# Tuning a nanobody against a bacterial RNase P protein

The target is the protein component of ribonuclease P from Eubacteriales, part of the enzyme that trims the 5′ leader from precursor tRNA. The binding site combines a strand and loop running from lysine through two tyrosines to asparagine, a second loop rich in asparagine, and a helix bearing lysine and arginine.

Target sequence: MKKILTLKKNYEFRYVLNKGKVYYGNQIIVYINKNKKYTNILGIAINTKLGKAVRRNRVKRLIRENYRIINKDIEQGYNIVFLWNKNINIKQANYFEIKKDMKNIFKRAKLM

Starting nanobody: EVQLVESGGGLVQAGGSLRLSCVASGIDISTHALAWYRQPPGNERDWVATIDDDDIGYADSVKGRFTVSRDNAKNTLYLQMNSLEPEDTATYYCWDYTAEIWGQGTLVTVSS

Folding the sequences together gives this model.
Amino acid sequence: MKKILTLKKNYEFRYVLNKGKVYYGNQIIVYINKNKKYTNILGIAINTKLGKAVRRNRVKRLIRENYRIINKDIEQGYNIVFLWNKNINIKQANYFEIKKDMKNIFKRAKLM
Amino acid sequence: EVQLVESGGGLVQAGGSLRLSCVASGIDISTHALAWYRQPPGNERDWVATIDDDDIGYADSVKGRFTVSRDNAKNTLYLQMNSLEPEDTATYYCWDYTAEIWGQGTLVTVSS
């Protein structure tokens, strides 16, 4: 599989969070902003207050695994930043719940 | 004082309907991103629906049965719940993503 393209700089994250459109799911919240490239570019920002590093890293892995598959079937040309929904205990992070959230959100955003 | 107050919960037979209200006071919620969550007995709080401008999202378990809406003149968020199932039994909460406040909750019990 191709490597996932990712945002590198803090200002790239901030730009998407300030100018992008937000979509709320059960476990995840997603900001989406059109970019000037031909590919989607992933960002993941899990607030350190939401849990210990091992739990935050598990959430990042679950998001990346779902995104790797789903990104093949969505419109390209967007910067996409994922956050964890603070209203849901991070210990409850679930591969299938994140998958459902991602598909739901991408359909609402008309990327799917 | 800023608060959200839910009402309209109660006991209903399976297949029945209820309409929940969430009235805001002390703030104008007309431009806010708003949501319904629910907490089934003995379980964690789950997302039900979001309304944010032209974006309306539903959890898969309620899609087609529940309708979220708002009346800006009454500063009120609604949840119309049709075809209720025993699995819909929960305390229902409104949440304001913009103001980051919860309502107190209203109990819905669906009997078979």

Residues are numbered sequentially along each chain, without an antibody numbering scheme. All structures and shifts in binding here come from a model assessing predicted interfaces, not from measurements.

At the start, the nanobody's Ala33, Thr50 and Tyr97 gather around target Tyr24, while its Asp54, Asp55 and Glu100 form salt bridges with target Lys21, Arg108 and Lys86, respectively. Its Tyr37, Trp95 and Trp102 meet target Asn87. Each variant is compared with the parent, meaning the best design up to that point.

## 1. Ala33Ile

Ala33Ile is predicted to weaken binding sharply, and the parent stays. In CDR1, the alanine's methyl group rests against target Tyr24. Isoleucine is also hydrophobic, but bulkier and branched, and the variant has no reliable docked position. There may be too little room beside the ring.

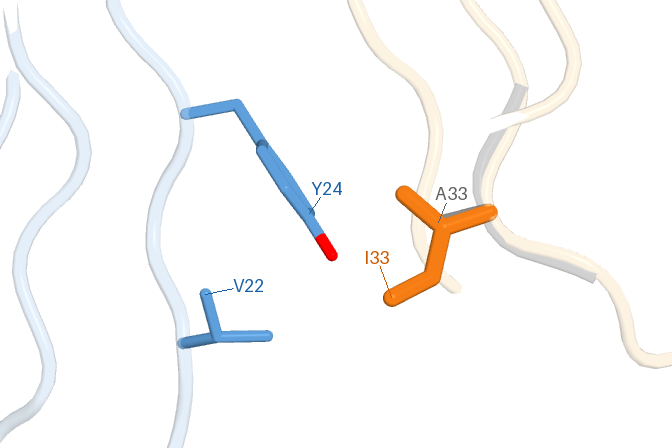
Ala33Ile overlaid on the parent's pose near target Val22 and Tyr24, with the old side chain gray, the new one orange and target residues blue. Only one of the repeated predictions is pictured each time, with dashes for its possible hydrogen bonds; the discussion ignores those that don't recur across predictions.

## 2. Asp55Glu + Tyr58Phe

Asp55Glu + Tyr58Phe scores far below the parent and is dropped. In CDR2, Asp55 lies against target Tyr23 and pairs with target Arg108, while Tyr58 makes a backbone hydrogen bond with target Asn104. One swap lengthens an acid and the other removes a hydroxyl. Both look mild, yet the model cannot place the variant with confidence, and either could be responsible.

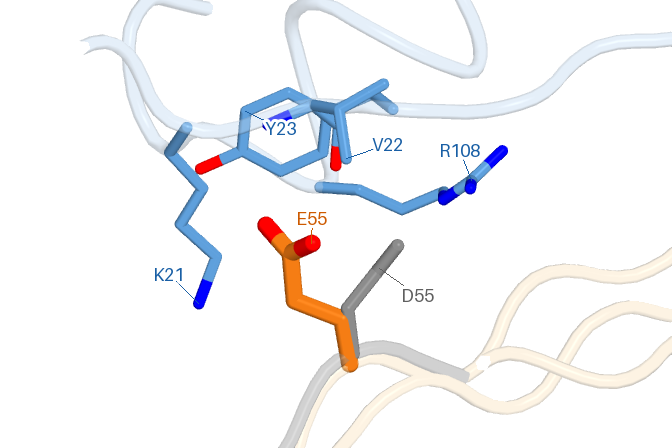
Asp55Glu superimposed on the parent's pose, with target Lys21, Tyr23 and Arg108.

## 3. Asp28Thr + Asp52Ser

Asp28Thr + Asp52Ser is predicted to strengthen binding and becomes the parent. Position 28 in CDR1 has no lasting target contact before or after. In CDR2, Asp52 only grazes target Val22 and Tyr24, and serine makes no steady contact.

Elsewhere, the nanobody's Asp54 now packs against target Lys21, and its Asp60 hydrogen bonds to target Asn104. Removing two unpaired charges may let the loops settle differently, but the contacts do not show which swap matters.

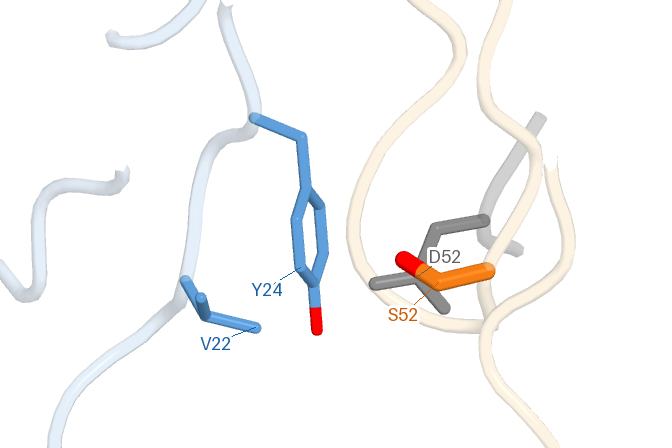
Asp52Ser beside target Val22 and Tyr24.

## 4. Thr50Asp

Thr50Asp scores much lower than the parent, so threonine stays. This CDR2 residue sits against target Tyr24, and with aspartate no convincing complex emerges. Giving up a methyl group and placing a carboxylate against an aromatic ring is probably a poor trade.

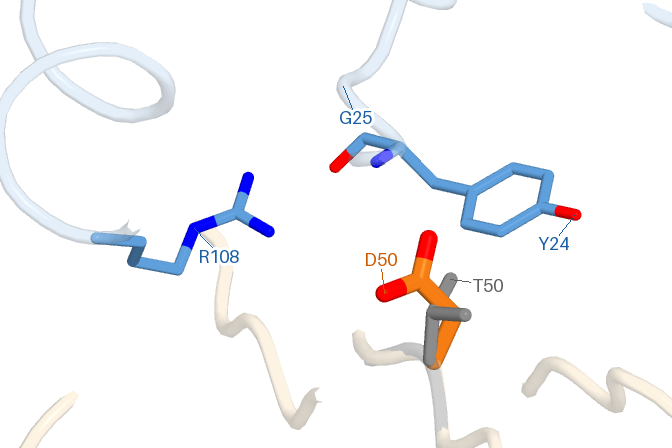
Thr50Asp laid onto the parent's pose, near target Tyr24, Gly25 and Arg108.

## 5. Thr50Leu

With Thr50Leu, predicted binding weakens greatly, and the swap is discarded. Leucine could in principle extend threonine's contact with target Tyr24, but the docking becomes uncertain. Since both a charged and a greasy replacement fare badly, threonine's compact shape may be what suits this spot.

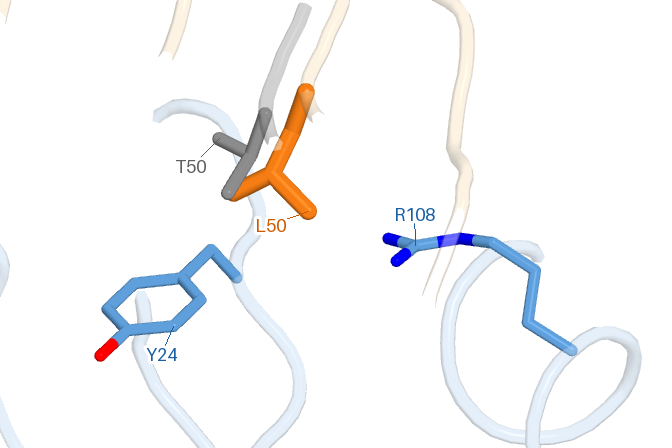
Thr50Leu with target Tyr24 and Arg108.

## 6. Asp54Gln

Asp54Gln scores above the parent and is carried forward. In the parent, this CDR2 aspartate packs against target Lys21, though their original salt bridge is no longer seen. Glutamine keeps the packing and adds a hydrogen bond to the backbone of target Val22. A neutral side chain may be easier to tuck against this strand, even with a lysine next door.

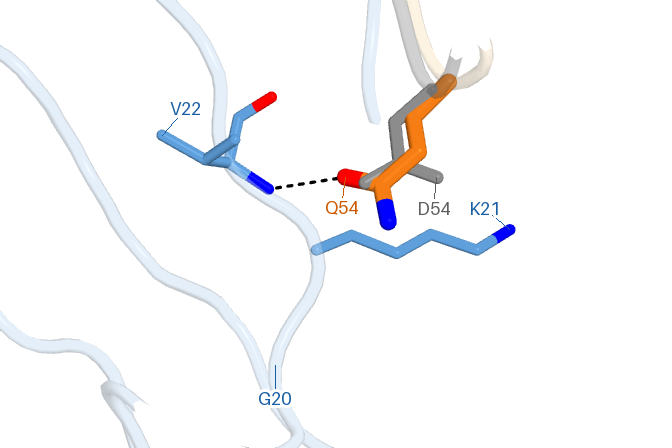
Asp54Gln alongside target Gly20, Lys21 and Val22.

## 7. Thr98Lys

Thr98Lys leaves predicted binding essentially unchanged, and the parent is kept. Neither threonine nor lysine at this CDR3 position touches the target consistently, which is presumably why the extra length and positive charge matter so little.

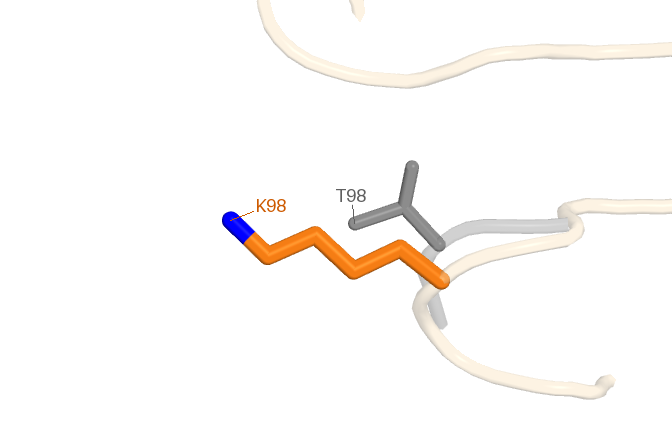
Thr98Lys, with no target residue near enough to be drawn.

## 8. Gly57Phe + Tyr97Phe

Gly57Phe + Tyr97Phe is predicted to weaken binding severely and is not kept. Gly57 in CDR2 just brushes target Arg108, and Tyr97 in CDR3 leans on target Tyr24. The variant has no dependable pose. A ring in place of glycine could crowd the interface, but the hydroxyl lost at 97 cannot be excluded as a cause.

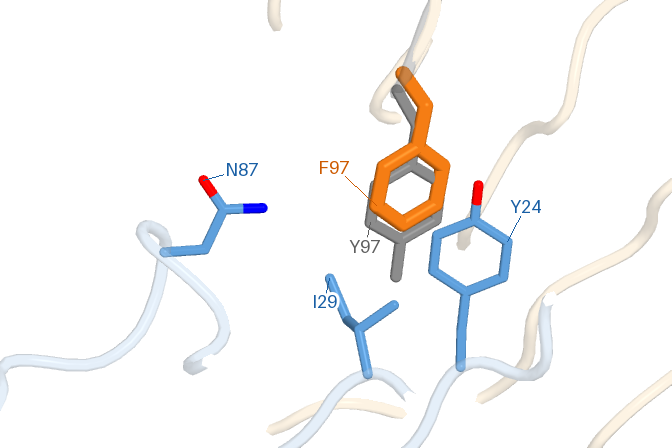
Tyr97Phe placed on the parent's pose, among target Tyr24, Ile29 and Asn87.

## 9. Asp55Phe

Asp55Phe scores well below the parent, which stands. Asp55 packs against target Tyr23 and Arg108 and forms a salt bridge with the arginine. Phenylalanine cannot make that bridge, and the model finds no trustworthy arrangement. Together with the earlier glutamate variant, this suggests that the position needs both negative charge and short reach, although only phenylalanine is tested alone.

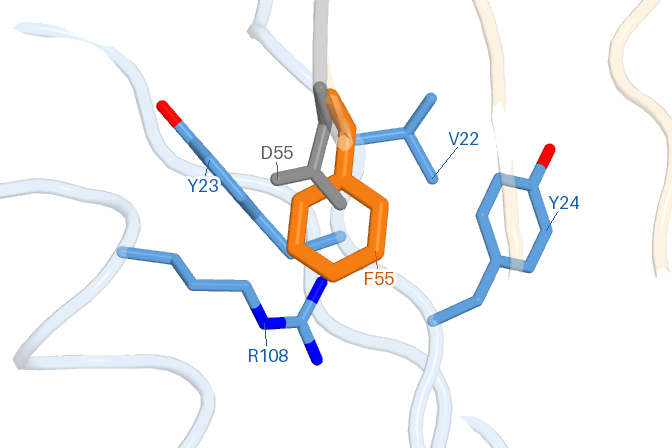
Asp55Phe overlaid on the parent's pose, near target Tyr23, Tyr24 and Arg108.

## 10. Asp55Tyr + Gly57Tyr + Trp95Lys

Asp55Tyr + Gly57Tyr + Trp95Lys is predicted to weaken binding by a wide margin and is set aside. It removes the salt bridge to target Arg108, adds a ring where glycine barely reaches that arginine, and replaces the CDR3 tryptophan lying on target Asn87 with a flexible cation. No clear binding mode remains. Losing Asp55 might be enough, but the three effects cannot be separated.

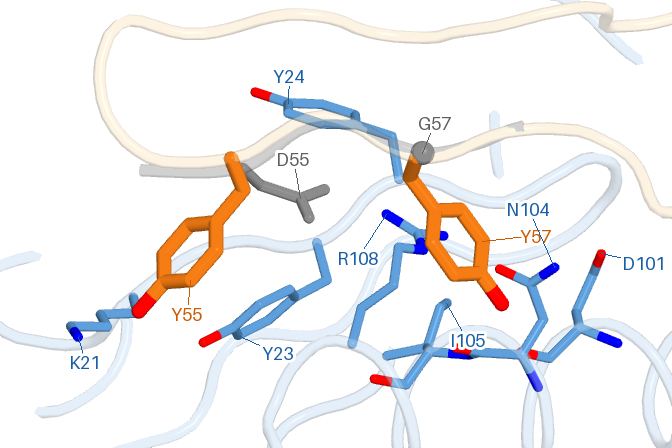
Asp55Tyr and Gly57Tyr superimposed on the parent's pose, with target Tyr23, Tyr24, Asn104 and Arg108.

## 11. Ala33Tyr + Glu100Asp

Ala33Tyr + Glu100Asp scores far lower than the parent and goes no further. The small contact with target Tyr24 becomes a large ring, and the CDR3 acid paired with target Lys86 is shortened. The complex is too uncertain to read new contacts from. Crowding at 33 would fit the isoleucine result, though a stretched salt bridge could contribute.

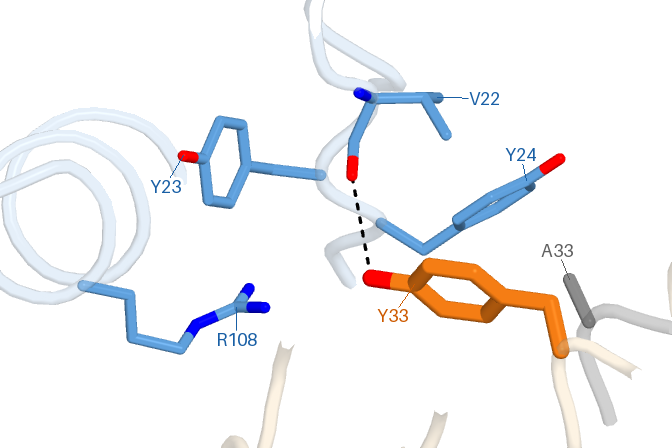
Ala33Tyr near target Val22, Tyr23, Tyr24 and Arg108.

## 12. Gln54Asn + Gly57Glu

For Gln54Asn + Gly57Glu, the model predicts much weaker binding, so the parent remains. Asparagine shortens the side chain that touches target Lys21 and bonds to the target's Val22 backbone. Glutamate at 57 might seem a natural partner for target Arg108, but it adds bulk and another acid near the nanobody's Asp55. The variant does not dock convincingly, leaving the cause open.

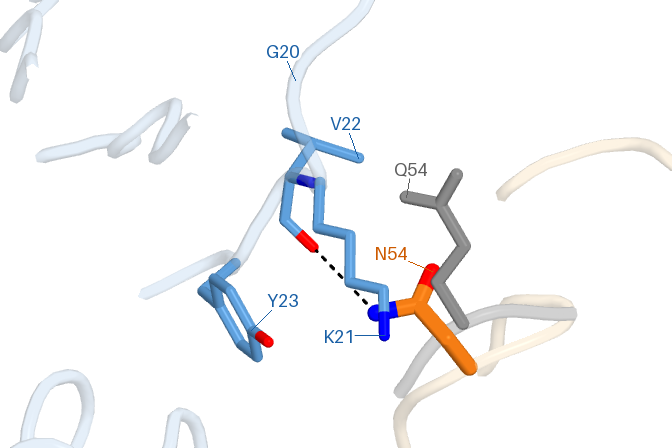
Gln54Asn beside target Lys21, Val22 and Tyr23.

## 13. Trp95Leu + Tyr97Trp

Trp95Leu + Tyr97Trp scores far below the parent and is rejected. In CDR3, Leu95 still touches target Asn87. Trp97 keeps the contact with target Tyr24, reaches target Ile29 and Asn85, and makes a backbone hydrogen bond with target Asn87.

The framework contacts shift, however. Tyr37 gives up its hydrogen bond and packing with target Asn87, instead meeting target Ile88 and the backbone of target Asn26. Trp47 loses its backbone hydrogen bond with that Asn26, and the nanobody's Asp46 ends up near the like-charged target Glu97. These disruptions appear to outweigh the larger ring's new contacts.

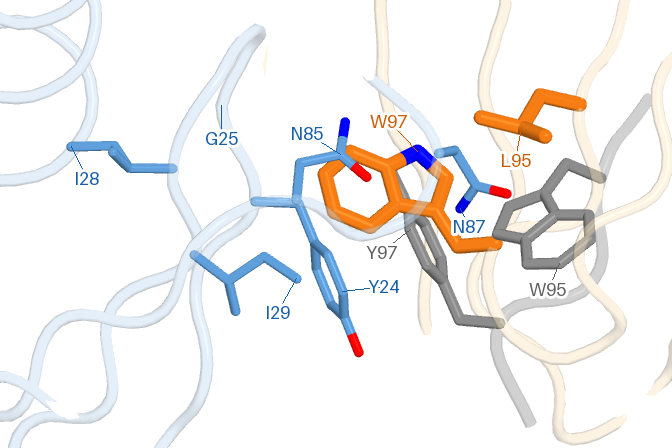
Trp95Leu and Tyr97Trp with target Tyr24, Ile29, Asn85 and Asn87.

## 14. Gln54Val + Gly57Ala + Thr98Lys

Gln54Val + Gly57Ala + Thr98Lys is predicted to strengthen binding, and all three swaps enter the new parent. Valine loses glutamine's hydrogen bond to target Val22 but packs against both target Lys21 and Tyr23. Alanine turns glycine's glancing contact with target Arg108 into real packing. Lys98 again has no steady partner.

The nanobody's Asp55 also gains packing and a hydrogen bond to the backbone at target Tyr24, and its Asp60 packs against target Lys100, while Trp47 loses its backbone bond with target Asn26. Since Thr98Lys alone made little difference, a snugger CDR2 is the likely explanation, though valine and alanine cannot be credited separately.

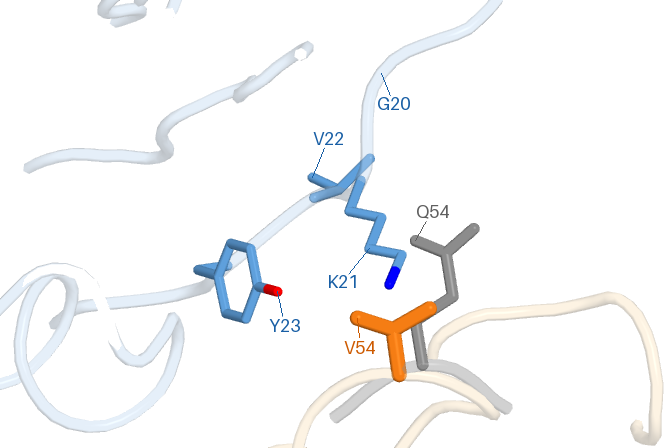
Gln54Val against target Lys21, Val22 and Tyr23.

## 15. Ala33Glu

Ala33Glu is predicted to weaken binding substantially, so alanine is retained. Glutamate still touches target Tyr24, but the nanobody's Val54 loses target Lys21 and Tyr23, and its framework Glu44 loses a hydrogen bond to target Gln92. Such widely spaced losses suggest that the larger side chain shifts the whole nanobody, consistent with tight space at 33.

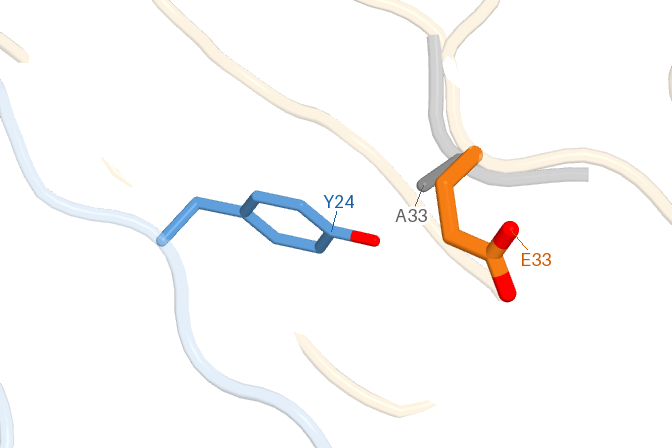
Ala33Glu next to target Tyr24.

## 16. Thr28Asp + Val54Asp + Ala57Gly

Thr28Asp + Val54Asp + Ala57Gly, which restores three starting residues, scores below the parent and is not adopted. Position 28 still has no stable contact. Asp54 keeps target Lys21 and bonds to the target's Val22 backbone but loses target Tyr23, and Gly57 only skims target Arg108.

The nanobody's Trp47 gains packing on target Tyr24, and backbone hydrogen bonds return for Trp47 with target Asn26 and Tyr58 with target Asn104. However, Asp55 no longer packs on target Tyr24, and Asp60 loses its packing and salt bridge with target Lys100. The lost contacts seem to be worth more than the recovered ones.

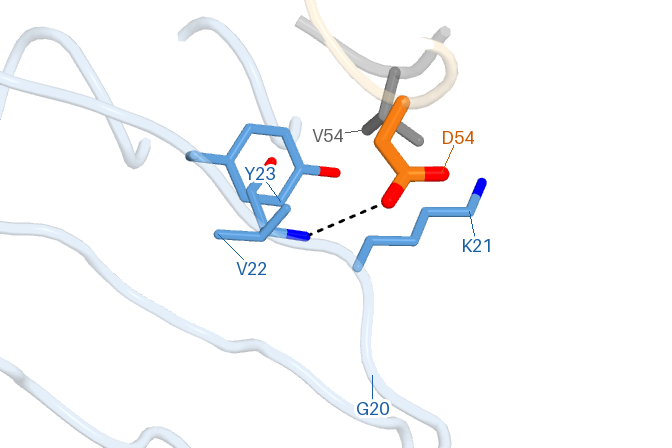
Val54Asp near target Lys21, Val22 and Tyr23.

## 17. Thr50Asn + Val54Glu

Thr50Asn + Val54Glu scores a long way below the parent, which is kept. Asn50 trades packing on target Tyr24 for a hydrogen bond to its backbone. Glu54 touches target Lys21 without forming a salt bridge and loses target Tyr23. The nanobody's Asp55 also loses its own bond to the Tyr24 backbone and its packing on target Tyr24 and Arg108. Asn50 may displace Asp55, but either swap could unsettle the loop.

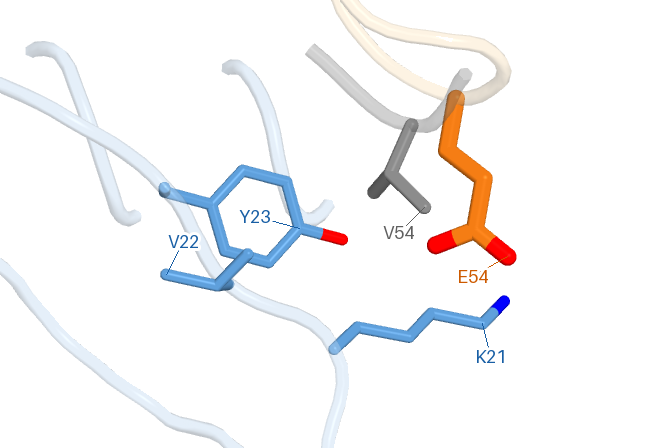
Val54Glu with target Lys21, Val22 and Tyr23.

## What this target wants from a binder

The best design is variant 14, which differs from the start by Asp28Thr + Asp52Ser + Asp54Val + Gly57Ala + Thr98Lys. It has a confidently modelled interface and is predicted to bind far more strongly than the starting nanobody.

Final nanobody: EVQLVESGGGLVQAGGSLRLSCVASGITISTHALAWYRQPPGNERDWVATISDVDIAYADSVKGRFTVSRDNAKNTLYLQMNSLEPEDTATYYCWDYKAEIWGQGTLVTVSS

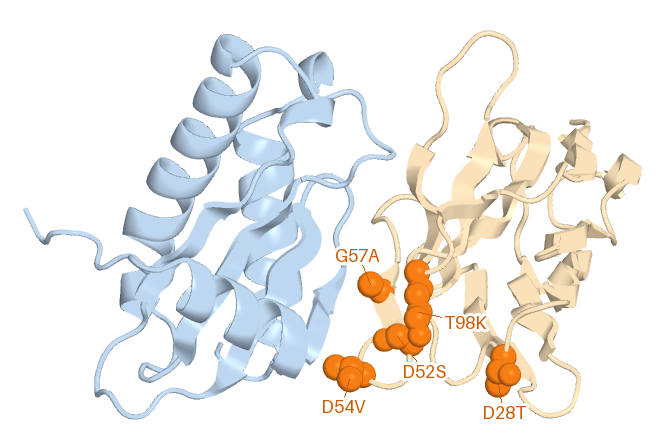
The final complex, with the target pale blue, the nanobody pale orange and side chains that differ from the start as orange spheres.

The predictions favor a close fit around target Tyr24: a tiny Ala33, a compact Thr50 and an aromatic Tyr97 that also reaches target Ile29. In CDR2, they favor a short acid at 55 to pair with target Arg108 and bond to the Tyr24 backbone. Beside it, the preferred combination is small and hydrophobic, with Val54 on target Lys21 and Tyr23 and Ala57 on Arg108.

The nanobody's Tyr37, Trp95 and Trp102 hold the target's Asn87 loop, while its Trp47 covers target Gly25 and Asn26 and its Glu44 bonds to target Gln92. Its acidic Asp60 and Glu100 pair with target Lys100 and Lys86, respectively. Several of these positions are never varied, so their support is structural only.

The predictions argue against enlarging position 33 or replacing Thr50 or Asp55. Large residues at 57 and changes to Trp95 or Tyr97 also look risky, though they appear only in combinations. Although the site is rich in positive charge, the model does not reward acids everywhere: it favors those that form salt bridges, and neutral residues at 54 and, taken together, at 28 and 52.